Tuning an antibody against a response regulator receiver domain

Our target is a response regulator receiver domain from Terriglobia, a fold familiar from bacterial two-component signalling. The site is a face of helices and loops with an exposed strand, reaching to the C-terminus.

The target sequence: MAKLLLAEDDEFSRDMLVRRLERSGYETLAAPDGREAWRLARLHRPDLILMDLDMPVMDGRTAIRKLKSDPLTSPIPIIVLTAHTSVEDVAGAVGAGCQAYEAKPIVFRRLLERIEGLLQAVRPE

The starting antibody Fv: VH: QVQLVQSGAEVKKPGSSVKVSCKASGYTFRYHHMHWVRQAPGQGLEWMGVILPFINIGDYNQRFKGRVTITADESTSTAYMELSSLRSEDTAVYYCARTGIRIVAMNYWGQGTLVTVSS VL: DIVMTQTPLSLSVTPGQPASISCRSSRSLDEDDVPDFLHWYLQKPGQSPQLLIYKVSNLYIGVPDRFSGSGSGTDFTLKISRVEAEDVGVYYCSQYLPSSYTFGQGTKLEIK

Predicted structure:
Amino acid sequence: MAKLLLAEDDEFSRDMLVRRLERSGYETLAAPDGREAWRLARLHRPDLILMDLDMPVMDGRTAIRKLKSDPLTSPIPIIVLTAHTSVEDVAGAVGAGCQAYEAKPIVFRRLLERIEGLLQAVRPE
Amino acid sequence: QVQLVQSGAEVKKPGSSVKVSCKASGYTFRYHHMHWVRQAPGQGLEWMGVILPFINIGDYNQRFKGRVTITADESTSTAYMELSSLRSEDTAVYYCARTGIRIVAMNYWGQGTLVTVSS
Amino acid sequence: DIVMTQTPLSLSVTPGQPASISCRSSRSLDEDDVPDFLHWYLQKPGQSPQLLIYKVSNLYIGVPDRFSGSGSGTDFTLKISRVEAEDVGVYYCSQYLPSSYTFGQGTKLEIK
């Protein structure tokens, strides 16, 4: 069963999304900020990370760069979740190394399709 | 087998534009970053920018700000690099290169496209 | 901007002898630590570049084990334990930090 890491600072959104992901068959870890997301990713080596860009302590773009520069976590695909949809924000996330970008509010069926698509794309590597 | 096939050589005049294509096959095009790198005659490699085809929004080397546009078409699995306001200094071989998801390095390269800018 | 400085820029090696190429980054270690984005590429005569070593020391698939990479901080090294004729070409180090790729000037390896 694939293991996901969700980094999201809003407790209600985080709890709701964790429950929906677990009902869909994923083991899900949660982090309230980018620093904790990096720590948990190093420790637990999830198969995929869902990363909110706007978090306290360490913002999501910085977290993506740290994850992608760390040999333990760099192989892990990252889907960005955010309400910030400007071209500059999206380009910054691409430049930092993300594999997908989803605007909030989350369309859950579409998010599941992206998770599965990325997990399948990583397997041949 | 992963393959990147680029469009053919071009001869251009100063002030014009060029658009180089890179057709990808053998992997999941939409989720792998595609980079563009150029090499002037007798010179080293220079990174131009990157695109994630899924999002189709590029991030660029500031040296080319305003002159380069990188795009992708998922329906044809083809990436494009367009360079405008060409100068003689833009004469180079232009490469597309894909990074892996797990191997975050340019592990597959196109054959290169020579663009010659002369009056 | 990050500058990657390679030494030497040219190297002539007798077959069977070792070779060593250095790459130095102008970037300090303070915010991004070890640049795990440091990669080595080989461009053989008339060919596109090919990945040789990724993330400092990992050999890419199909690369002979006579190649090795090491280093940390700002100083990195590629070594070939016994140079062969097929190793001829230009070697580039590269670094992707903090959001752009930068290549060294290249080191031309020749057989003599």

Antibody residues are labelled HC for heavy chain or LC for light chain, numbered sequentially along each; unlabelled residues are the target's. Nothing here has been tested at the bench, and all structures and binding effects are computed.

The starting design is our current lead. Its HC loops cover Val90 to Tyr101 and reach the C-terminal Glu125, while its LC lies near Lys68, Ser69 and Ser74.

We begin with HC Leu52Pro, HC Ile57Leu, HC Gly100Leu and LC Ser99Gln. HC Leu52 rests against Val94, Cys98 and Gln99, and HC Ile57 against Val90 and Ala91; HC Gly100 grazes Glu125, and LC Ser99 grazes Gly95. The mutant is predicted to bind far more weakly. It cannot be placed reliably on the target, so no particular mutation can be blamed.

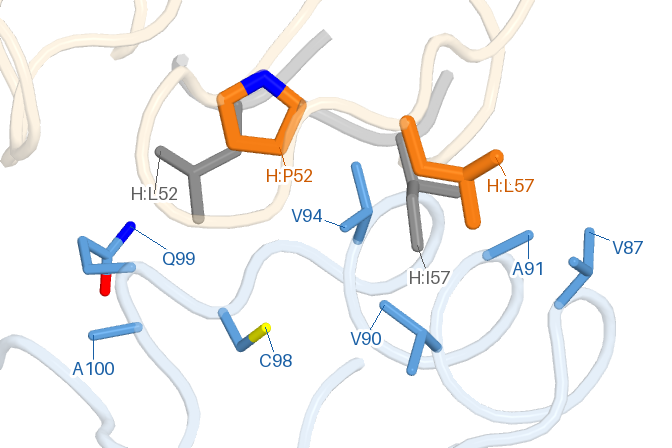
HC Ile57Leu and HC Leu52Pro near Val90, Val94 and Gln99, with old side chains gray, new ones orange and target residues blue. Only one of the repeated predictions is pictured each time, with dashes for its possible hydrogen bonds; the text follows the consensus of the predictions, so the two can differ.

Next come HC Tyr31Val and HC Phe54Leu. The tyrosine spans Ala100, Gly117 and Leu118, and the phenylalanine meets Ala100 and Arg114. Predicted affinity is lower. The leucine retains both partners, but the valine reaches only Leu118, suggesting that it is too short for this helix surface.

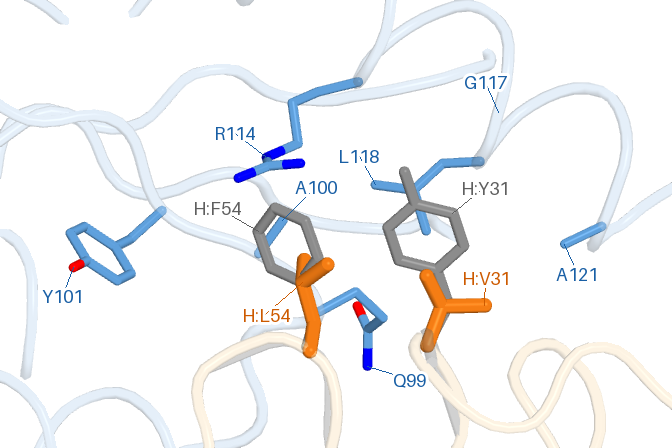
HC Tyr31Val and HC Phe54Leu beside Ala100, Arg114 and Leu118.

Now consider HC Asp59Asn with HC Arg102Glu. The aspartate touches Gly95; the arginine lies along Pro75, Val122 and Glu125, hydrogen bonding to the last through its own backbone. This pair is predicted to bind much more weakly. The asparagine only skims the target, and the glutamate loses Glu125, plausibly through repulsion between acids.

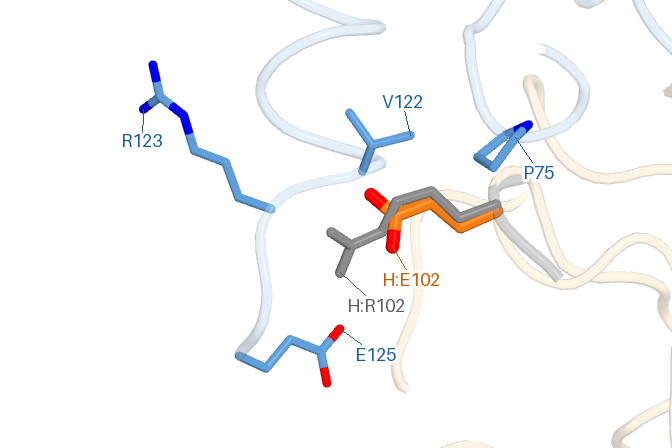
HC Arg102Glu with Pro75, Val122 and Glu125.

Take HC Gly58Ala and LC Phe37Leu. The glycine just brushes Ala91, and the phenylalanine leans on Lys68 and Ser69. Predicted affinity is higher, and both mutations enter the current lead. The alanine still only brushes Ala91, the leucine keeps Ser69, and LC Lys55 gains a hydrogen bond to the Pro71 backbone. These small shifts do not clearly explain the gain.

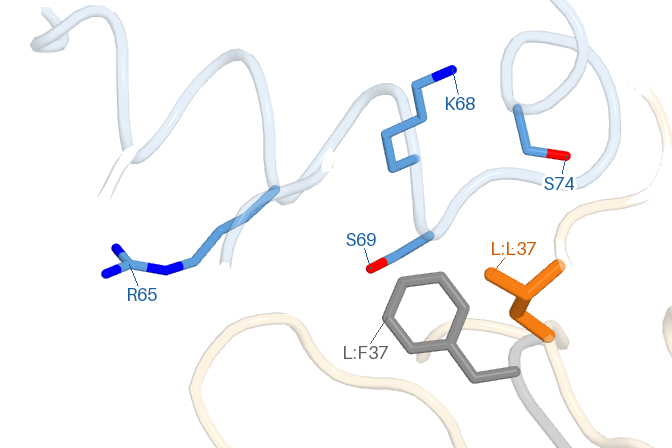
LC Phe37Leu near Lys68 and Ser69.

In the third HC loop, we try HC Ile101Leu and HC Arg102Pro. The isoleucine contacts Pro77, Gln99, Ala121 and Val122, the arginine contacts Pro75 and Val122, and both backbones hydrogen bond to Glu125. The mutant is predicted to bind more weakly. Both bonds disappear, as does one from HC His32 to Glu125. Proline lacks an amide hydrogen and restricts the backbone, which may disturb this grip.

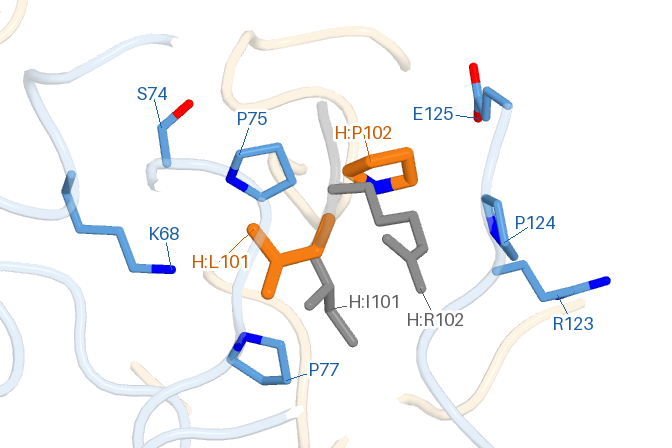
HC Ile101Leu and HC Arg102Pro near Pro75, Pro77 and Glu125.

HC Phe54Gln replaces the ring lying against Ala100 and Arg114. This mutant is predicted to bind more tightly and becomes the current lead. Glutamine keeps both contacts and adds a hydrogen bond to the Tyr101 backbone, while HC Tyr31 picks up Ala100 and Arg114. An amide probably suits this spot because it satisfies an exposed strand backbone, which phenylalanine cannot do.

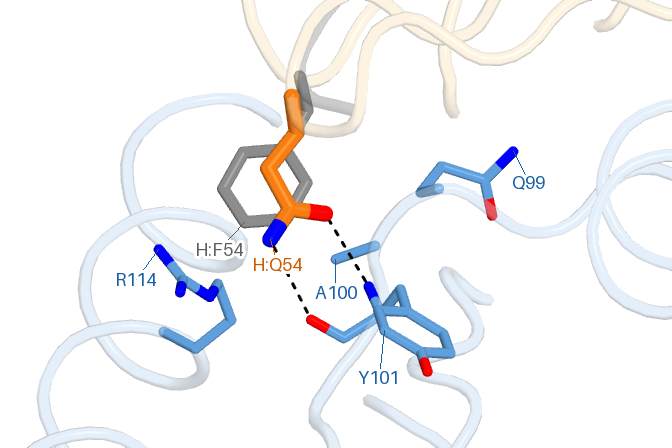
HC Phe54Gln beside Ala100, Tyr101 and Arg114.

Another mutant combines HC Gln54Val, Ile57Phe, Gly100Tyr and Arg102Tyr. These positions respectively meet the Tyr101 backbone, touch Val90 and Ala91, graze Glu125 and hydrogen bond to it. Predicted affinity is far lower, with no dependable model of the complex. Valine cannot make the glutamine's hydrogen bond, and the added rings may crowd the interface, but we cannot separate these effects.

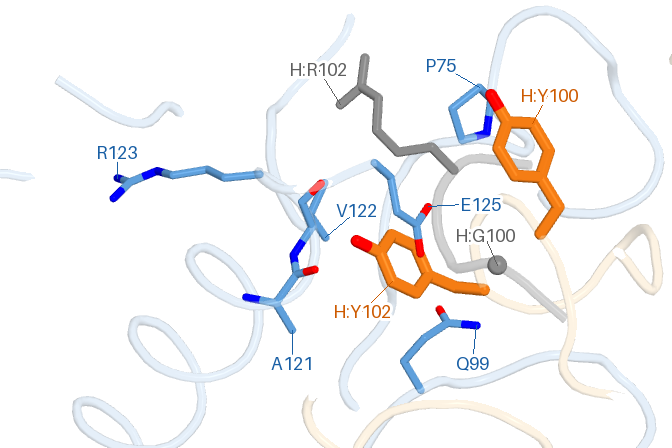
HC Arg102Tyr and HC Gly100Tyr, overlaid on the current lead's pose, near Pro75, Val122 and Glu125.

Turn to LC Glu31Asp, Val34Ile, Leu37Arg and Lys55Ile. The glutamate has no lasting partner, the valine touches Trp38, the leucine meets Lys68 and Ser69, and the lysine contacts Pro71 and hydrogen bonds to Ser74. Predicted affinity is higher, and all these mutations join the current lead.

LC Asp31 remains free, while LC Ile34 extends to Ser69 and Asp70, and LC Ile55 sits against Ser69 and Pro71. LC Arg37 hydrogen bonds to Ser69 through its own backbone and reaches the backbones of Gly95 and Ala96. LC Asp32 also gains a salt bridge with Arg35. Arginine is well suited to the free carbonyls at a helix end, though the credit belongs to the group.

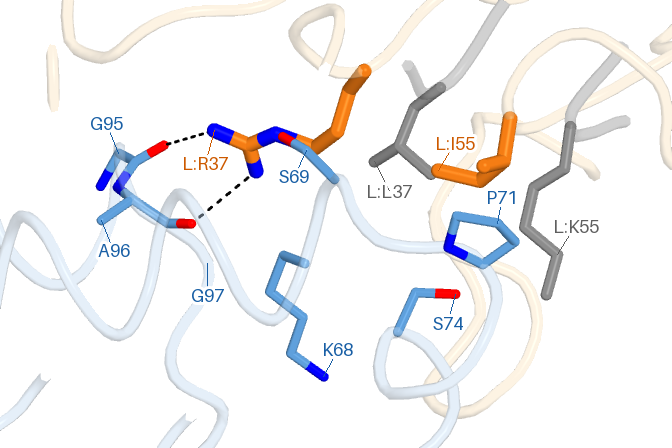
LC Leu37Arg and LC Lys55Ile with Ser69, Pro71, Gly95 and Ala96.

Next are HC Gly100Asp and HC Arg102Thr. The glycine skirts Glu125, and the arginine now hydrogen bonds to the backbones of Val122, Arg123 and Glu125. We get weaker predicted binding. The aspartate finds no partner, and the threonine touches Pro75 and Val122 without those bonds. HC His32 and HC Ile101 also lose Glu125, suggesting that the tail is held cooperatively.

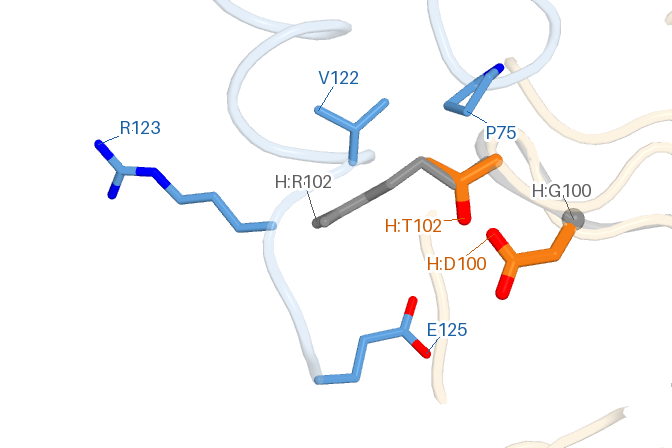
HC Arg102Thr and HC Gly100Asp near Pro75, Val122 and Glu125.

Consider HC Ile55Arg, HC Ile57Tyr, HC Arg102Gly and LC Tyr96Trp. The isoleucines cover Tyr101, Val90 and Ala91, the arginine holds the tail, and the tyrosine hydrogen bonds to the Gly95 backbone. The mutant is predicted to bind far more weakly. Its position on the target is uncertain; perhaps too many anchors change together.

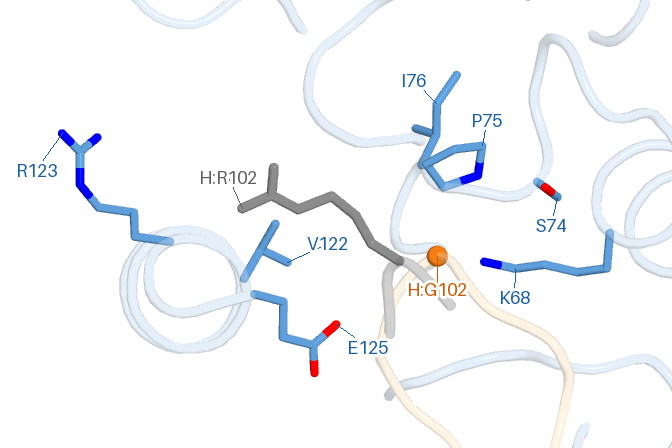
HC Arg102Gly, superimposed on the current lead's pose, near Pro75, Val122 and Glu125.

Now we combine HC Ile51Tyr, Ile55Gln, Ile57Phe and Gly100Ser. In order, the old residues brush Val94, touch Tyr101, meet Val90 and Ala91, and graze Glu125. Predicted affinity is much lower. Yet the glutamine hydrogen bonds to Arg114 and the Tyr101 backbone, and the phenylalanine adds Val87 and Val94. The tyrosine and serine have no stable partners, and HC Tyr31 loses Ala100 and Arg114. Distorted loops may outweigh the local gains.

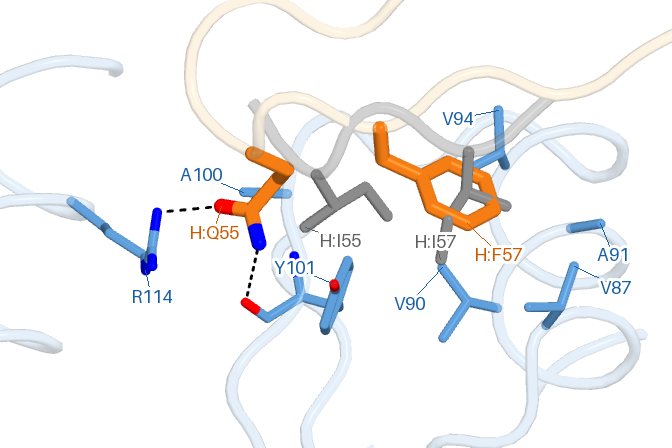
HC Ile57Phe and HC Ile55Gln with Val90, Val94, Tyr101 and Arg114.

HC Arg30Ser and HC Asp59Gly remove a positive charge near Arg114 and a side chain touching Ala91 and Gly95. This mutant is predicted to bind more weakly. The serine is unengaged, the glycine scarcely reaches Ala91, and several hydrogen bonds to the tail vanish. Any relief of repulsion seems insufficient to offset these losses.

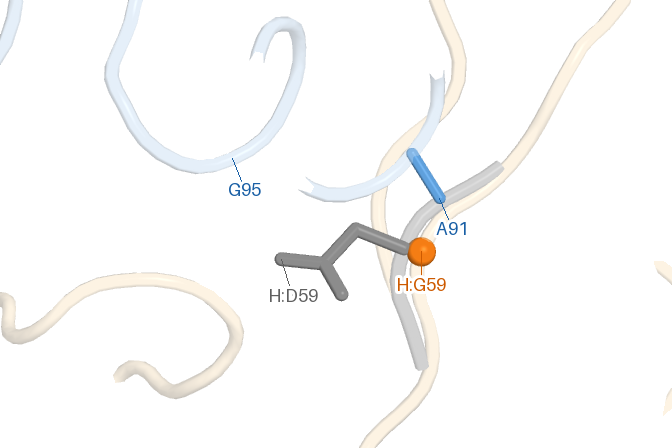
HC Asp59Gly beside Ala91 and Gly95.

HC His33Asp changes a residue that rests on Val94 and Gly97 and hydrogen bonds to the Cys98 backbone. Predicted affinity is far lower. Aspartate makes only glancing contact, and hydrogen bonds to Glu125 go too. Most likely, a short, charged side chain replaces neither the ring's surface nor its hydrogen bond.

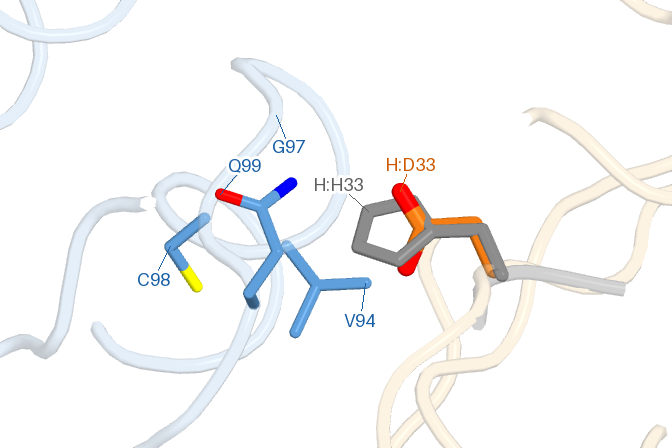
HC His33Asp with Val94, Gly97 and Cys98.

Then take HC Arg102Ser with LC Arg27Val, Asp32Phe and Pro98Met. HC Arg102 grips the tail, LC Arg27 sits near the like-charged Arg65, LC Asp32 pairs with Arg35 and Lys66, and LC Pro98 touches Arg65, Gly95 and Ala96. Binding is predicted to be weaker. The serine retains only Pro75, and none of the new LC residues holds a contact. Lost salt bridges and a released tail may both contribute.

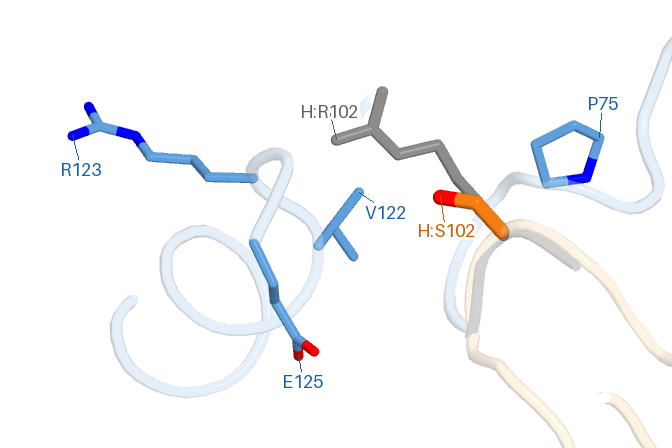
HC Arg102Ser near Pro75, Val122 and Glu125.

HC Tyr31Asn replaces a ring that covers Ala100, Arg114, Gly117 and Leu118 and hydrogen bonds to Arg114. Predicted affinity is lower. Asparagine keeps Leu118 and finds the Gln99 backbone, but gives up the rest. As with valine earlier, a small side chain apparently leaves too much uncovered.

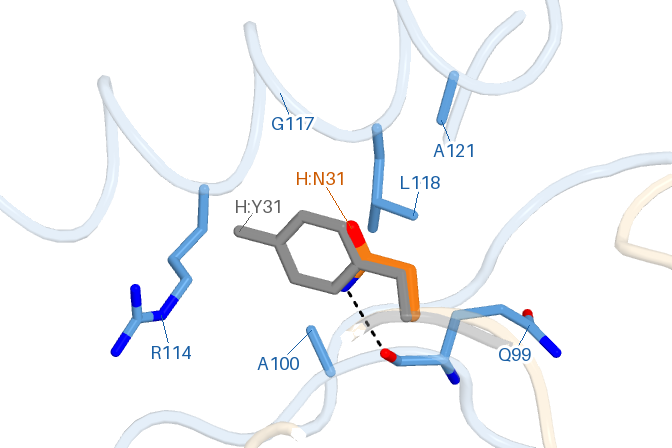
HC Tyr31Asn with Gln99, Arg114 and Leu118.

The best design overall therefore carries HC Phe54Gln and Gly58Ala, with LC Glu31Asp, Val34Ile, Phe37Arg and Lys55Ile. It is predicted to bind far more tightly than the start, and its interface is modelled with confidence.

Its sequence: VH: QVQLVQSGAEVKKPGSSVKVSCKASGYTFRYHHMHWVRQAPGQGLEWMGVILPQINIADYNQRFKGRVTITADESTSTAYMELSSLRSEDTAVYYCARTGIRIVAMNYWGQGTLVTVSS VL: DIVMTQTPLSLSVTPGQPASISCRSSRSLDDDDIPDRLHWYLQKPGQSPQLLIYIVSNLYIGVPDRFSGSGSGTDFTLKISRVEAEDVGVYYCSQYLPSSYTFGQGTKLEIK

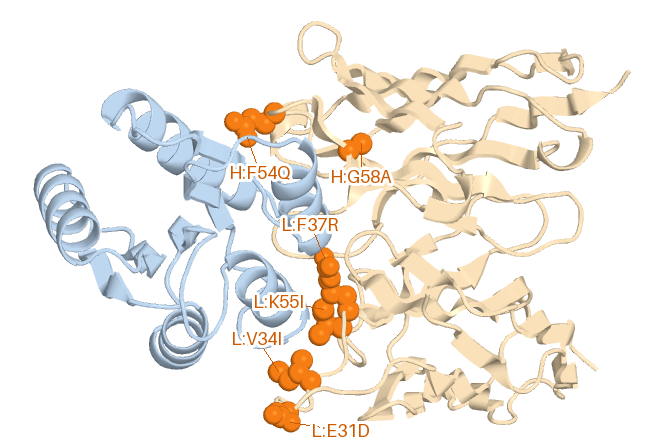
The final complex, with the target pale blue, the antibody pale orange and side chains that differ from the start as orange spheres.

So what does this target want? The clearest evidence comes from single mutations, where the predictions favor tyrosine at HC 31 against Arg114 and Leu118, histidine at HC 33 against Val94 and the Cys98 backbone, and glutamine at HC 54 for the Tyr101 backbone.

From combined mutations, they favor keeping HC Ile101 and HC Arg102 at the tail, and aliphatic side chains at HC 52, 55 and 57 over the patch from Val90 to Tyr101. On the LC, the favored arrangement has arginine at 37 reaching Gly95 and Ala96, isoleucines at 34 and 55 around Ser69, and acids facing Arg35, Arg65 and Lys66.

The predictions argue against shrinking HC Tyr31 or putting an acid at HC 33. Every mutant replacing HC Arg102, HC Ile57, HC Asp59 or HC Gly100 also has lower predicted affinity, so these are best left in place, with the caution that none was changed alone.